Researcher: The target is a DUF1987 domain-containing protein from Fulvivirga, possibly just one domain of it: MSKLFLEPTEDSPRILFNSDTGHLVIRGRSFMEDTSPFYFAIIEWLRDYFKNPKPYTLLELEFDYINSASYRMVVDVIGELNKYFVIGYIIEVRWGYYPDDECLAEMGEELKDMFDLPIQSNVIAS

The starting binder is a nanobody: EVQLVESGGGLVQAGGSLRLSCVASGITIDNGLHAWYRQPPGNERDWVATIINDEPNYADSVKGRFTVSRDNAKNTLYLQMNSLEPEDTATYYCWDNKAQIWGQGTLVTVSS

Predicted structure:
């Protein structure tokens, strides 16, 4: 299983998925016109990773900006993780948002309510 | 200006092979995220294959029969399709994440 390292583009975030540590990071801005090919690649990578995962997997999500289409795909990404969590894998999600971003703060609280896996929603220090 | 152009489609009998090409112009195909999708007649576009950092992933329906590859020197993405079946009939599209564009598509028809 290779690491998944993607540099950010104008409208897609940085991906730093380290299969050797189980530390998975999505960071930056997500406002691609067509979000599906990007996030499906992430979901397919996760499916391969969970064939032999690390004992502990952490997904950190730190968006400066995310549009509604991207947010719906992020729900699908976390939903994929939730399937593994329910059958016994050890997984945590951290949702970070900057101060005064009420929209991102609400998204973090909404995510906690949607899923069984532990999701922490925390302010990133400015 | 910036475009992806697929070619290599056509009519083929079941069990046959085709190689699709996706040539980029106005952009450089890099080691980022590239994909092949297909749209069967009257249906939605379905994922076929993705290649990221030279590592391919495939939909279960094509695994073992299709191979995606990238030739950065020719600025081209390839899809080698073997053991074709009638359900592989579709218009095939390539996609580039950096430019956020689809190609125009190339029709593959597999007859029994």
């Amino acid at each position: 299983m290779s690491k998944l390292f993607l540099e950010p583009t104008e409208d897609s975030p940085r991906i730093l998925f380290n299969s050797d540590t189980g530390h998975l990071v999505i960071r930056g801005r997500s406002f691609m016109e067509d979000t599906s090919p990007f996030y499906f690649a992430i979901i397919e990578w996760l499916r391969d990773y969970f064939k032999n995962p690390k004992p502990y997997t952490l997904l950190e999500l730190e968006f400066d900006y995310i549009n509604s289409a991207s947010y719906r795909m992020v729900v699908d990404v976390i939903g994929e993780l939730n399937k593994y969590f329910v059958i016994g894998y050890i997984i945590e999600v951290r949702w970070g948002y900057y101060p005064d971003d009420e929209c991102l703060a609400e998204m973090g609280e909404e995510l906690k309510d949607m899923f069984d896996l532990p999701i922490q929603s925390n302010v990133i220090a400015s | 200006e910036v475009q992806l152009v697929e070619s290599g489609g056509g009519l083929v009998q079941a069990g046959g092979s085709l190689r699709l090409s996706c040539v980029a112009s106005g952009i450089t195909i890099d080691n980022g995220l590239h994909a092949w999708y297909r749209q069967p007649p009257g249906n939605e576009r379905d994922w076929v294959a993705t290649i990221i950092n030279d590592e391919p992933n495939y939909a279960d329906s094509v695994k073992g029969r299709f191979t995606v590859s990238r030739d950065n020197a020719k600025n081209t993405l390839y899809l080698q399709m073997n053991s074709l079946e009638p359900e592989d009939t579709a218009t095939y599209y390539c996609w580039d994440n950096k430019a956020q564009i689809w190609g125009q598509g190339t029709l593959v028809t597999v007859s029994s």

Numbering runs sequentially along each chain, not by an antibody scheme. Where is the site?

Modeller: It spans the target's N-terminal strand, nearby loops and a helical face that includes Pro37, Phe38 and Glu44. All three binder CDRs and some framework residues reach it. Every structure and binding effect here is predicted from modelled interfaces, not measured.

Researcher: The first round edits the binder with L33F and E55N. Leu33 in CDR1 rests on target Leu6 and Phe38, and Glu55 in CDR2 hydrogen-bonds to target Ser2. What is the pair likely to do to binding?

Modeller: Likely diminish it greatly. No reliable pose emerges, so any reason is inference: the ring may crowd its neighbours, or asparagine may fall short of Ser2.

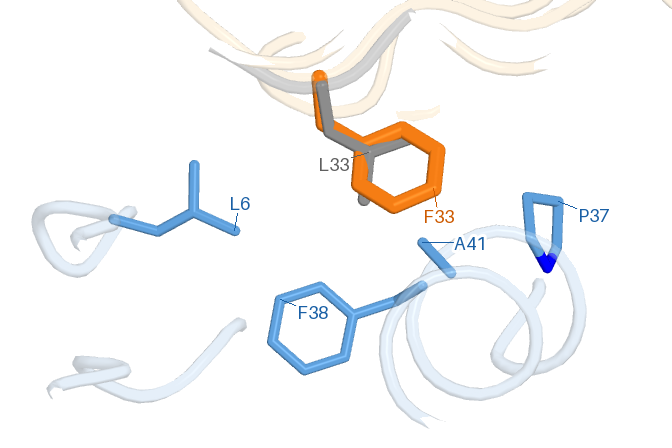
L33F overlaid on the parent pose near target Leu6 and Phe38, with the old side chain gray, the new one orange and target residues blue. The close-ups each come from a single predicted structure, whose polar contacts are dashed; a bond that most other predictions lack is treated as absent in the text.

Researcher: Ile52 in CDR2 touches target Leu4. Gln100 in CDR3 lies against target Met32 and hydrogen-bonds to the backbone of target Asp34. Assume I52M and Q100M are introduced. Is binding predicted to drop?

Modeller: Yes, steeply, with no settled pose. Methionine cannot replace glutamine's hydrogen bond, though either edit could be responsible.

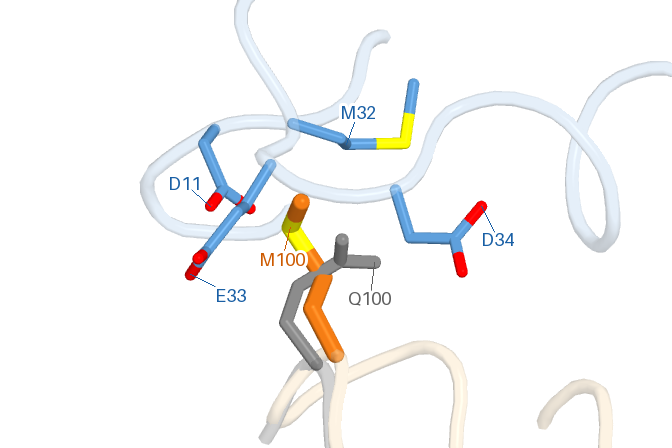
Q100M overlaid on the parent pose near target Met32 and Asp34.

Researcher: Gly32 in CDR1 grazes target Leu6, and Asn57 in CDR2 has no lasting contact. How would G32E with N57Q change engagement?

Modeller: It weakens predicted engagement sharply and leaves the placement uncertain. A charge beside a leucine may be unwelcome, but such sparse contacts explain little.

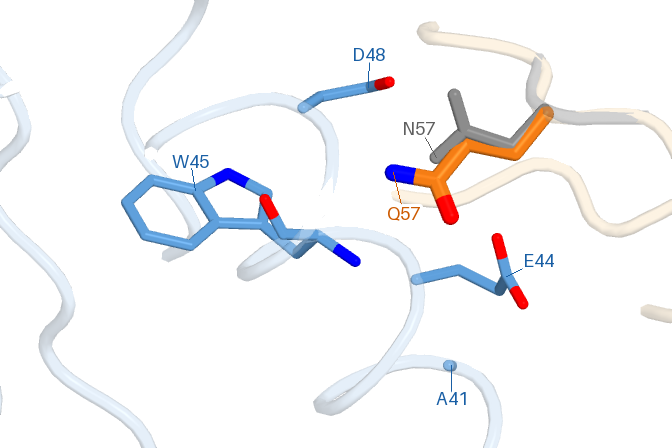
N57Q overlaid on the parent pose near target Glu44 and Asp48.

Researcher: Would the binder do better or worse after I52G and N97L? Ile52 meets target Leu4, and Asn97 in CDR3 hydrogen-bonds to target Ser12.

Modeller: Far worse, by prediction, with no dependable pose. Glycine removes a hydrophobic contact and leucine a polar one, and either loss may matter.

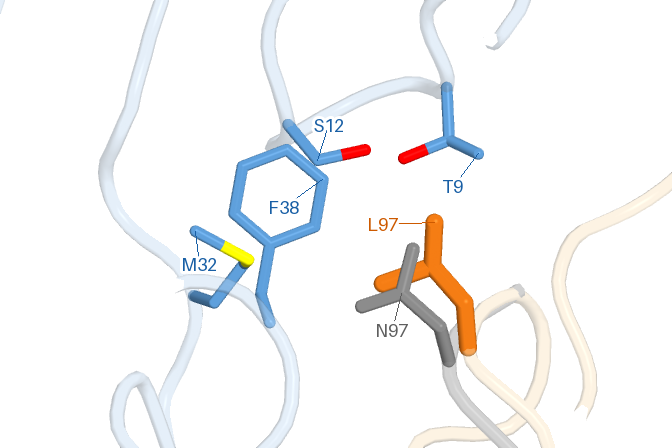
N97L near target Ser12 and Phe38.

Researcher: Trp95 in CDR3 sits on target Pro37. Does W95V, with N97W at the Ser12 contact, give the target a stronger partner than the parent sequence?

Modeller: No, a much weaker predicted partner, without a clear pose. Aromatic rings stack well on proline, which valine cannot imitate, and a tryptophan at 97 may not fit.

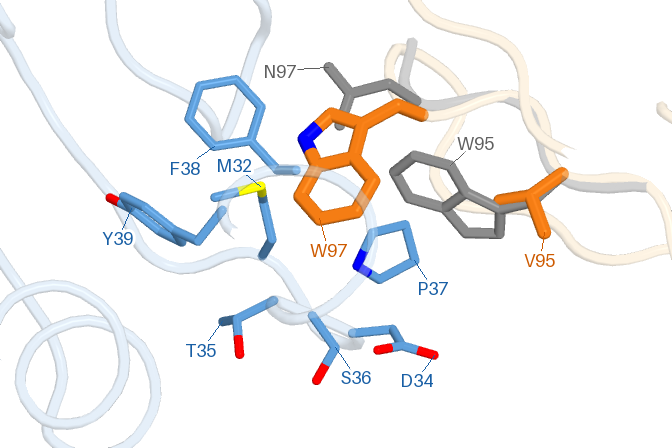
N97W and W95V overlaid on the parent pose near target Pro37 and Phe38.

Researcher: Tell me whether L33V and I52L leave binding better or worse. The old residues cover target Leu6, Phe38 and Leu4.

Modeller: Much worse in the prediction, and the pose is unresolved. The shorter valine may not span Leu6 and Phe38, but the pair hides each edit's share.

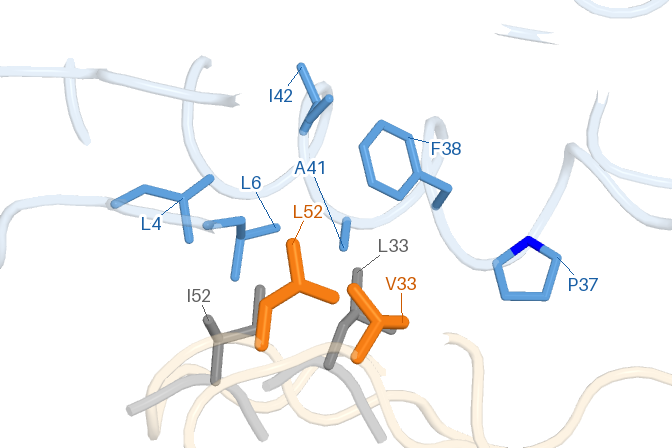
L33V and I52L near target Leu4, Leu6 and Phe38.

Researcher: What is N97G alone likely to do, given Asn97's bond to target Ser12?

Modeller: Likely diminish binding severely, with no trustworthy pose. This single edit shows that the position matters in this parent sequence. Glycine may cost both local contact and CDR3 rigidity.

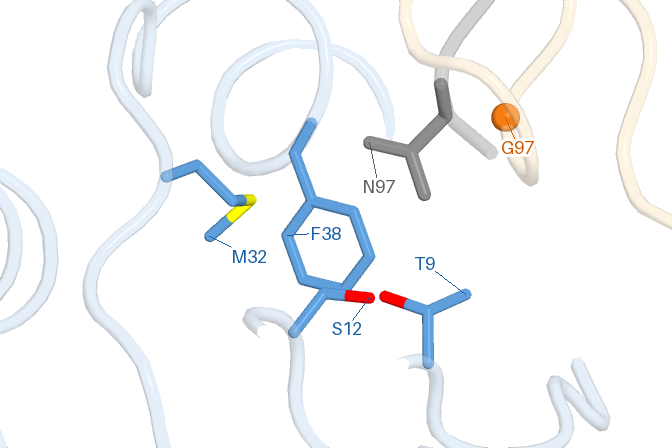
N97G near target Thr9 and Ser12.

Researcher: Assume E55P and N97S replace the binder's links to target Ser2 and Ser12. Is binding predicted to drop?

Modeller: Yes, heavily, and no firm pose results. Proline has no polar side chain for Ser2, while serine stays polar but may lack asparagine's reach.

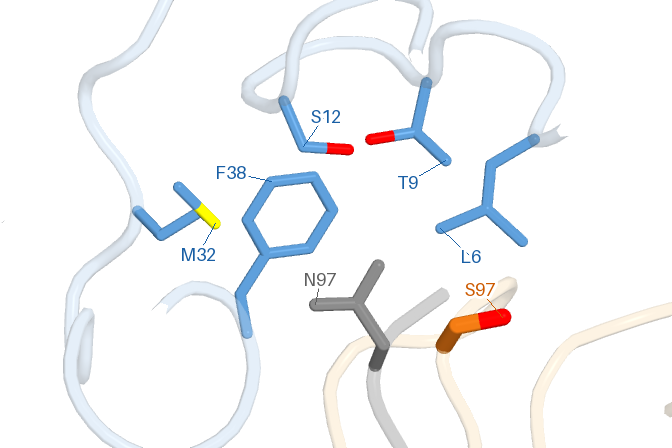
N97S near target Ser12 and Phe38.

Researcher: How would L33P with I52L change engagement, where the parent sequence touches target Leu6, Phe38 and Leu4?

Modeller: It weakens modelled engagement greatly, leaving no convincing pose. Proline may distort CDR1 and cover less hydrophobic surface. Leu52's effect again cannot be separated.

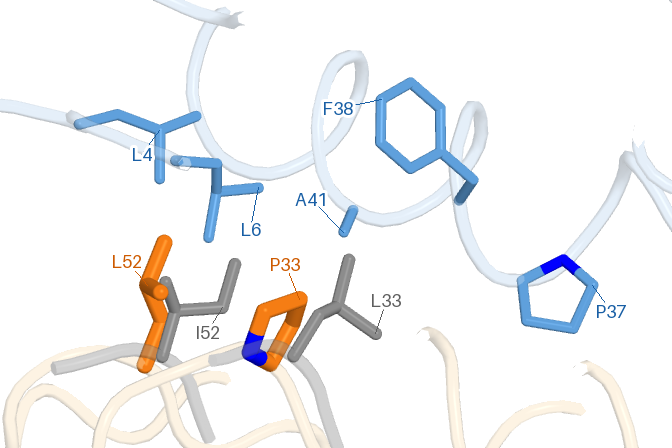
L33P and I52L overlaid on the parent pose near target Leu4, Leu6 and Phe38.

Researcher: Asn57 has no regular partner, and Asn97 has target Ser12. Better or worse after N57G and N97R?

Modeller: Far worse, the prediction suggests, with the placement in doubt. Arginine may be too long for this spot, or glycine may loosen CDR2.

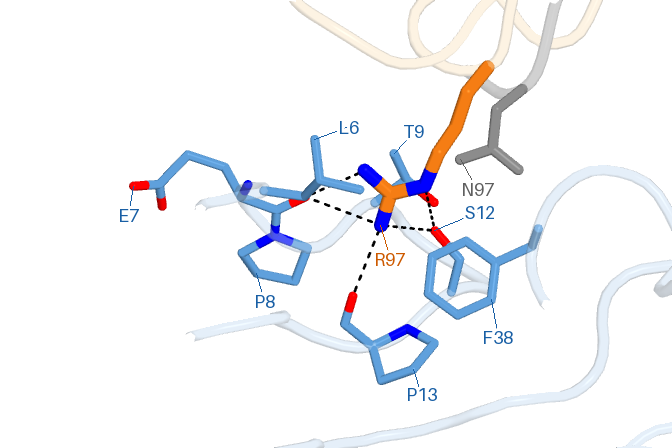
N97R near target Thr9, Ser12 and Phe38.

Researcher: Do I52R and N97G, at the contacts with target Leu4 and Ser12, make a stronger partner?

Modeller: No, a far weaker one as computed, with no reliable pose. N97G does that alone, so this says little about arginine, although charge generally suits a leucine surface poorly.

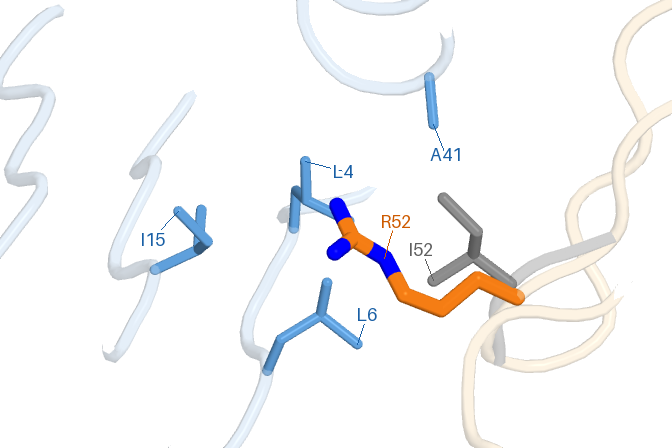
I52R overlaid on the parent pose near target Leu4 and Leu6.

Researcher: Gly32 just brushes target Leu6, and Asn57 holds nothing steadily. Tell me whether G32T with N57G is better or worse.

Modeller: Predicted to be much worse, with no settled pose. The contacts don't explain it; altered loop shape is one possibility.

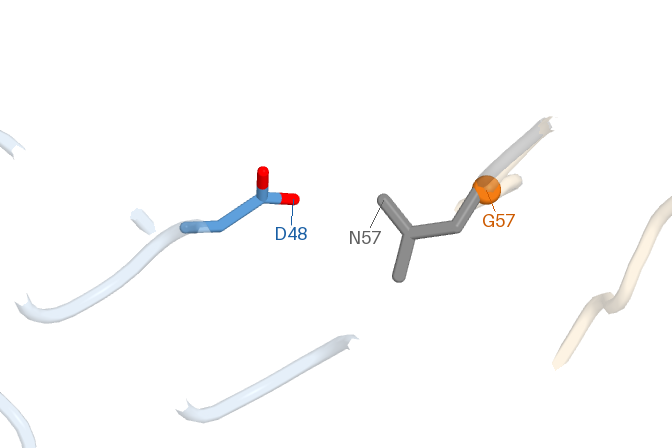
N57G overlaid on the parent pose near target Asp48.

Researcher: What is L33Q likely to do, where leucine lies against target Leu6 and Phe38?

Modeller: Likely diminish binding greatly, and the pose is undetermined. Glutamine is roughly leucine's size, so the probable cost is a polar amide on a hydrophobic patch.

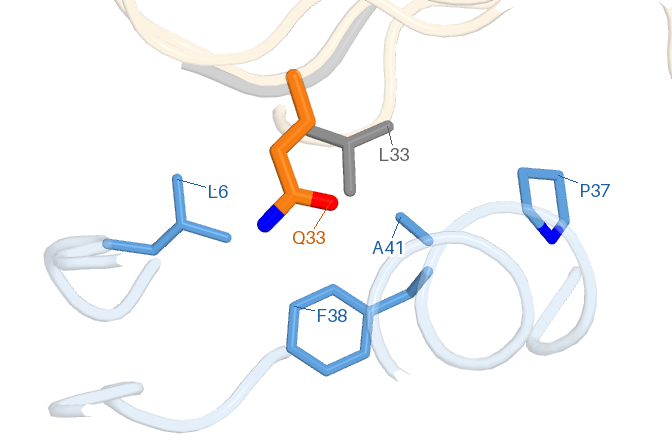
L33Q overlaid on the parent pose near target Leu6 and Phe38.

Researcher: Assume E55R replaces the glutamate bonded to target Ser2. Is binding predicted to drop?

Modeller: Yes, sharply, with no dependable pose. Arginine's side chain donates hydrogen bonds where glutamate's accepts them, and its charge may sit badly near the target's N-terminus and Lys3.

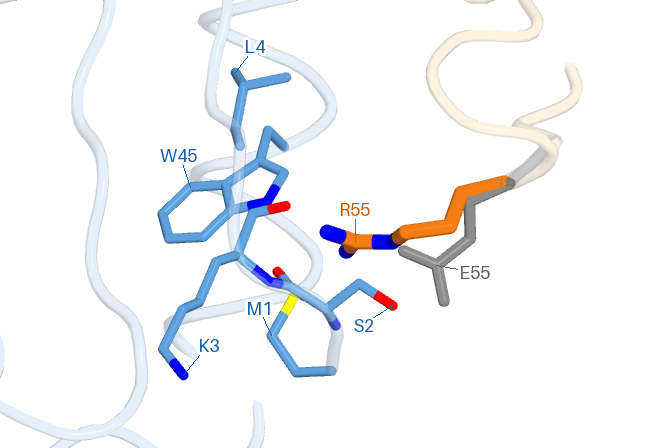
E55R overlaid on the parent pose near target Met1, Ser2 and Lys3.

Researcher: Thr50 in CDR2 only skims target Ala41. How would T50M change engagement?

Modeller: It strengthens predicted engagement greatly, and this variant becomes the parent sequence. Met50 packs against target Met1, Ala41 and Trp45, so its longer nonpolar chain probably fills space that threonine leaves open.

Binder Tyr37 gains contact with target Phe40 and a hydrogen bond to the Pro37 backbone, while binder Ile52 reaches target Met1. Binder Leu33 loses target Phe38, and Glu55 its packing on target Ser2. Binder Asn97 loses its bond to Ser12, so that bond appears dispensable here.

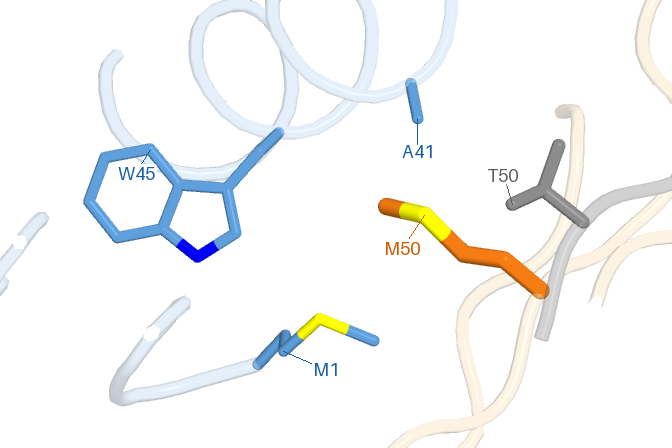
T50M near target Met1, Ala41 and Trp45.

Researcher: Binder Leu33 now touches target Leu6, and Glu55 hydrogen-bonds with target Met1 and Ser2. Better or worse after L33I and E55R?

Modeller: Far worse than the new parent sequence, by prediction, with no clear pose. E55R is damaging alone in the earlier background and may suffice here, leaving isoleucine's effect unknown.

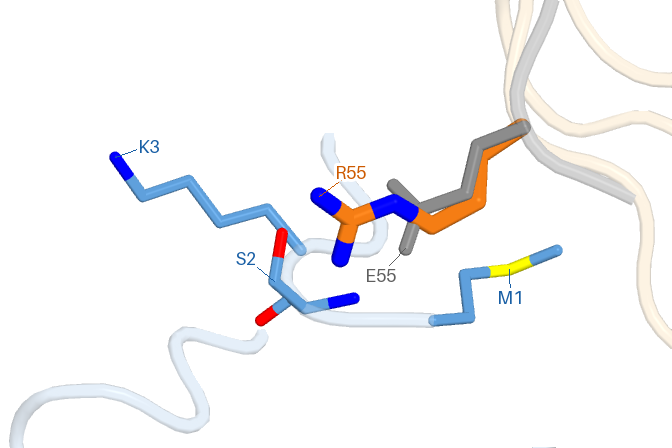
E55R overlaid on the parent pose near target Met1 and Ser2.

Researcher: Ile52 contacts target Met1 and Leu4, and Pro56 in CDR2 grazes Met1. Do I52L and P56N make a stronger partner?

Modeller: Yes, a stronger predicted partner, and both edits are kept. Leu52 holds those contacts and adds target Leu6. Asn56 still only grazes Met1, but binder Asn57 gains a hydrogen bond to that residue's backbone.

Leucine's shape may fit the strand better, or removing proline may let CDR2 settle. Neither edit can take sole credit, but the earlier losses with I52L evidently don't rule leucine out.

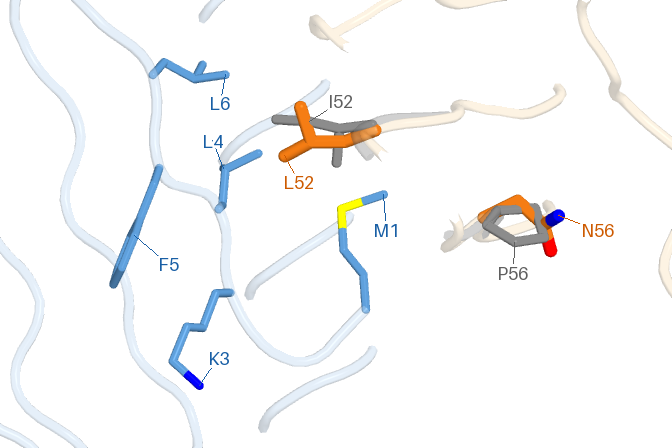
I52L and P56N near target Met1, Leu4 and Leu6.

Researcher: Asn57 now packs against target Met1 as well as bonding to it, and Ala99 in CDR3 has no persistent contact. Tell me whether N57L with A99G is better or worse.

Modeller: Better in the prediction, and both join the parent sequence. Leu57 gives up the hydrogen bond and lies against target Met1 and Glu44, while Gly99 still has no steady partner. Binder Leu33 gains target Phe38 and Ala41, and binder Trp47 gains Phe40. Binder Tyr37 loses Phe40 and its backbone bond, and Met50 loses target Met1.

The added nonpolar packing plausibly outweighs those losses, though glycine could also help by relaxing CDR3.

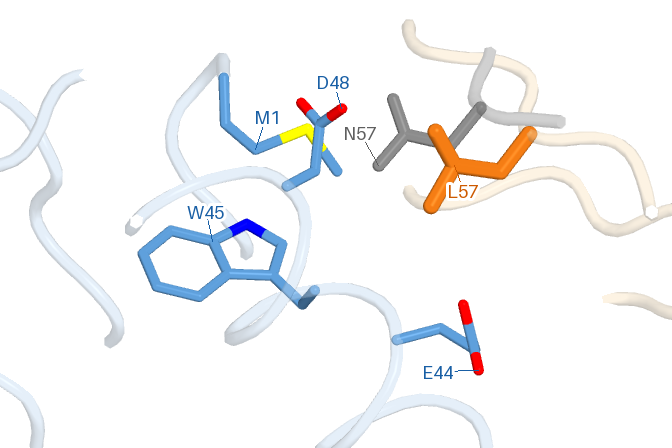
N57L near target Met1 and Glu44.

Researcher: Leu33 now covers target Leu6, Phe38 and Ala41, and Leu52 covers target Leu4, Ala41 and Trp45. What are L33V and L52I likely to do?

Modeller: Likely diminish binding, so the parent sequence stays. Val33 keeps only Leu6, and Ile52 only Trp45. Binder Asn53 loses target Leu4 and trades its backbone bond from target Phe5 to Lys3, while binder Glu55 approaches the like-charged target Asp48. Side chains that branch close to the backbone may cover this patch less well, though the edits are not separated.

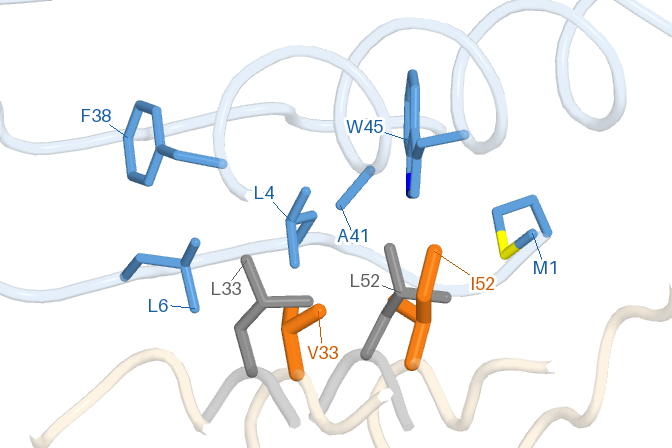
L52I and L33V near target Leu4, Leu6, Phe38 and Trp45.

Researcher: Which design is best overall?

Modeller: The one carrying T50M, I52L, P56N, N57L and A99G, with a confidently modelled interface and far better predicted binding than the start: EVQLVESGGGLVQAGGSLRLSCVASGITIDNGLHAWYRQPPGNERDWVAMILNDENLYADSVKGRFTVSRDNAKNTLYLQMNSLEPEDTATYYCWDNKGQIWGQGTLVTVSS

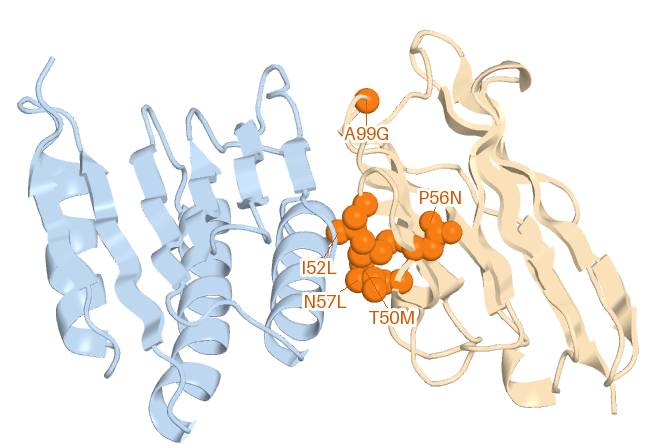
The final complex, with the target pale blue, the binder pale orange and side chains that differ from the start as orange spheres.

Researcher: What does this target want from a binder?

Modeller: The predictions favor nonpolar coverage of its strand and helical face. Methionine at binder position 50, the clearest single gain, ends up against target Phe40, Ala41 and Glu44. Leucines at 33, 52 and 57 extend that coverage to target Met1, Leu4, Leu6, Phe38 and Trp45. Binder Tyr37, Trp95 and Trp102 gather around target Pro37, and binder Trp47 meets target Phe40 and Glu44, though no edit tests these aromatics individually.

Around them, the favored design keeps polar side chains: binder Glu55 bonds to target Ser2, binder Asn53 to the target Phe5 backbone, and binder Trp102's ring nitrogen to target Asp34. Binder Asn97 stays too, now against target Phe38.

The predictions argue most directly against polar glutamine at 33, arginine at 55 and glycine at 97. Shortening Leu33 or replacing Gly32 also looks unfavorable, though only from paired edits.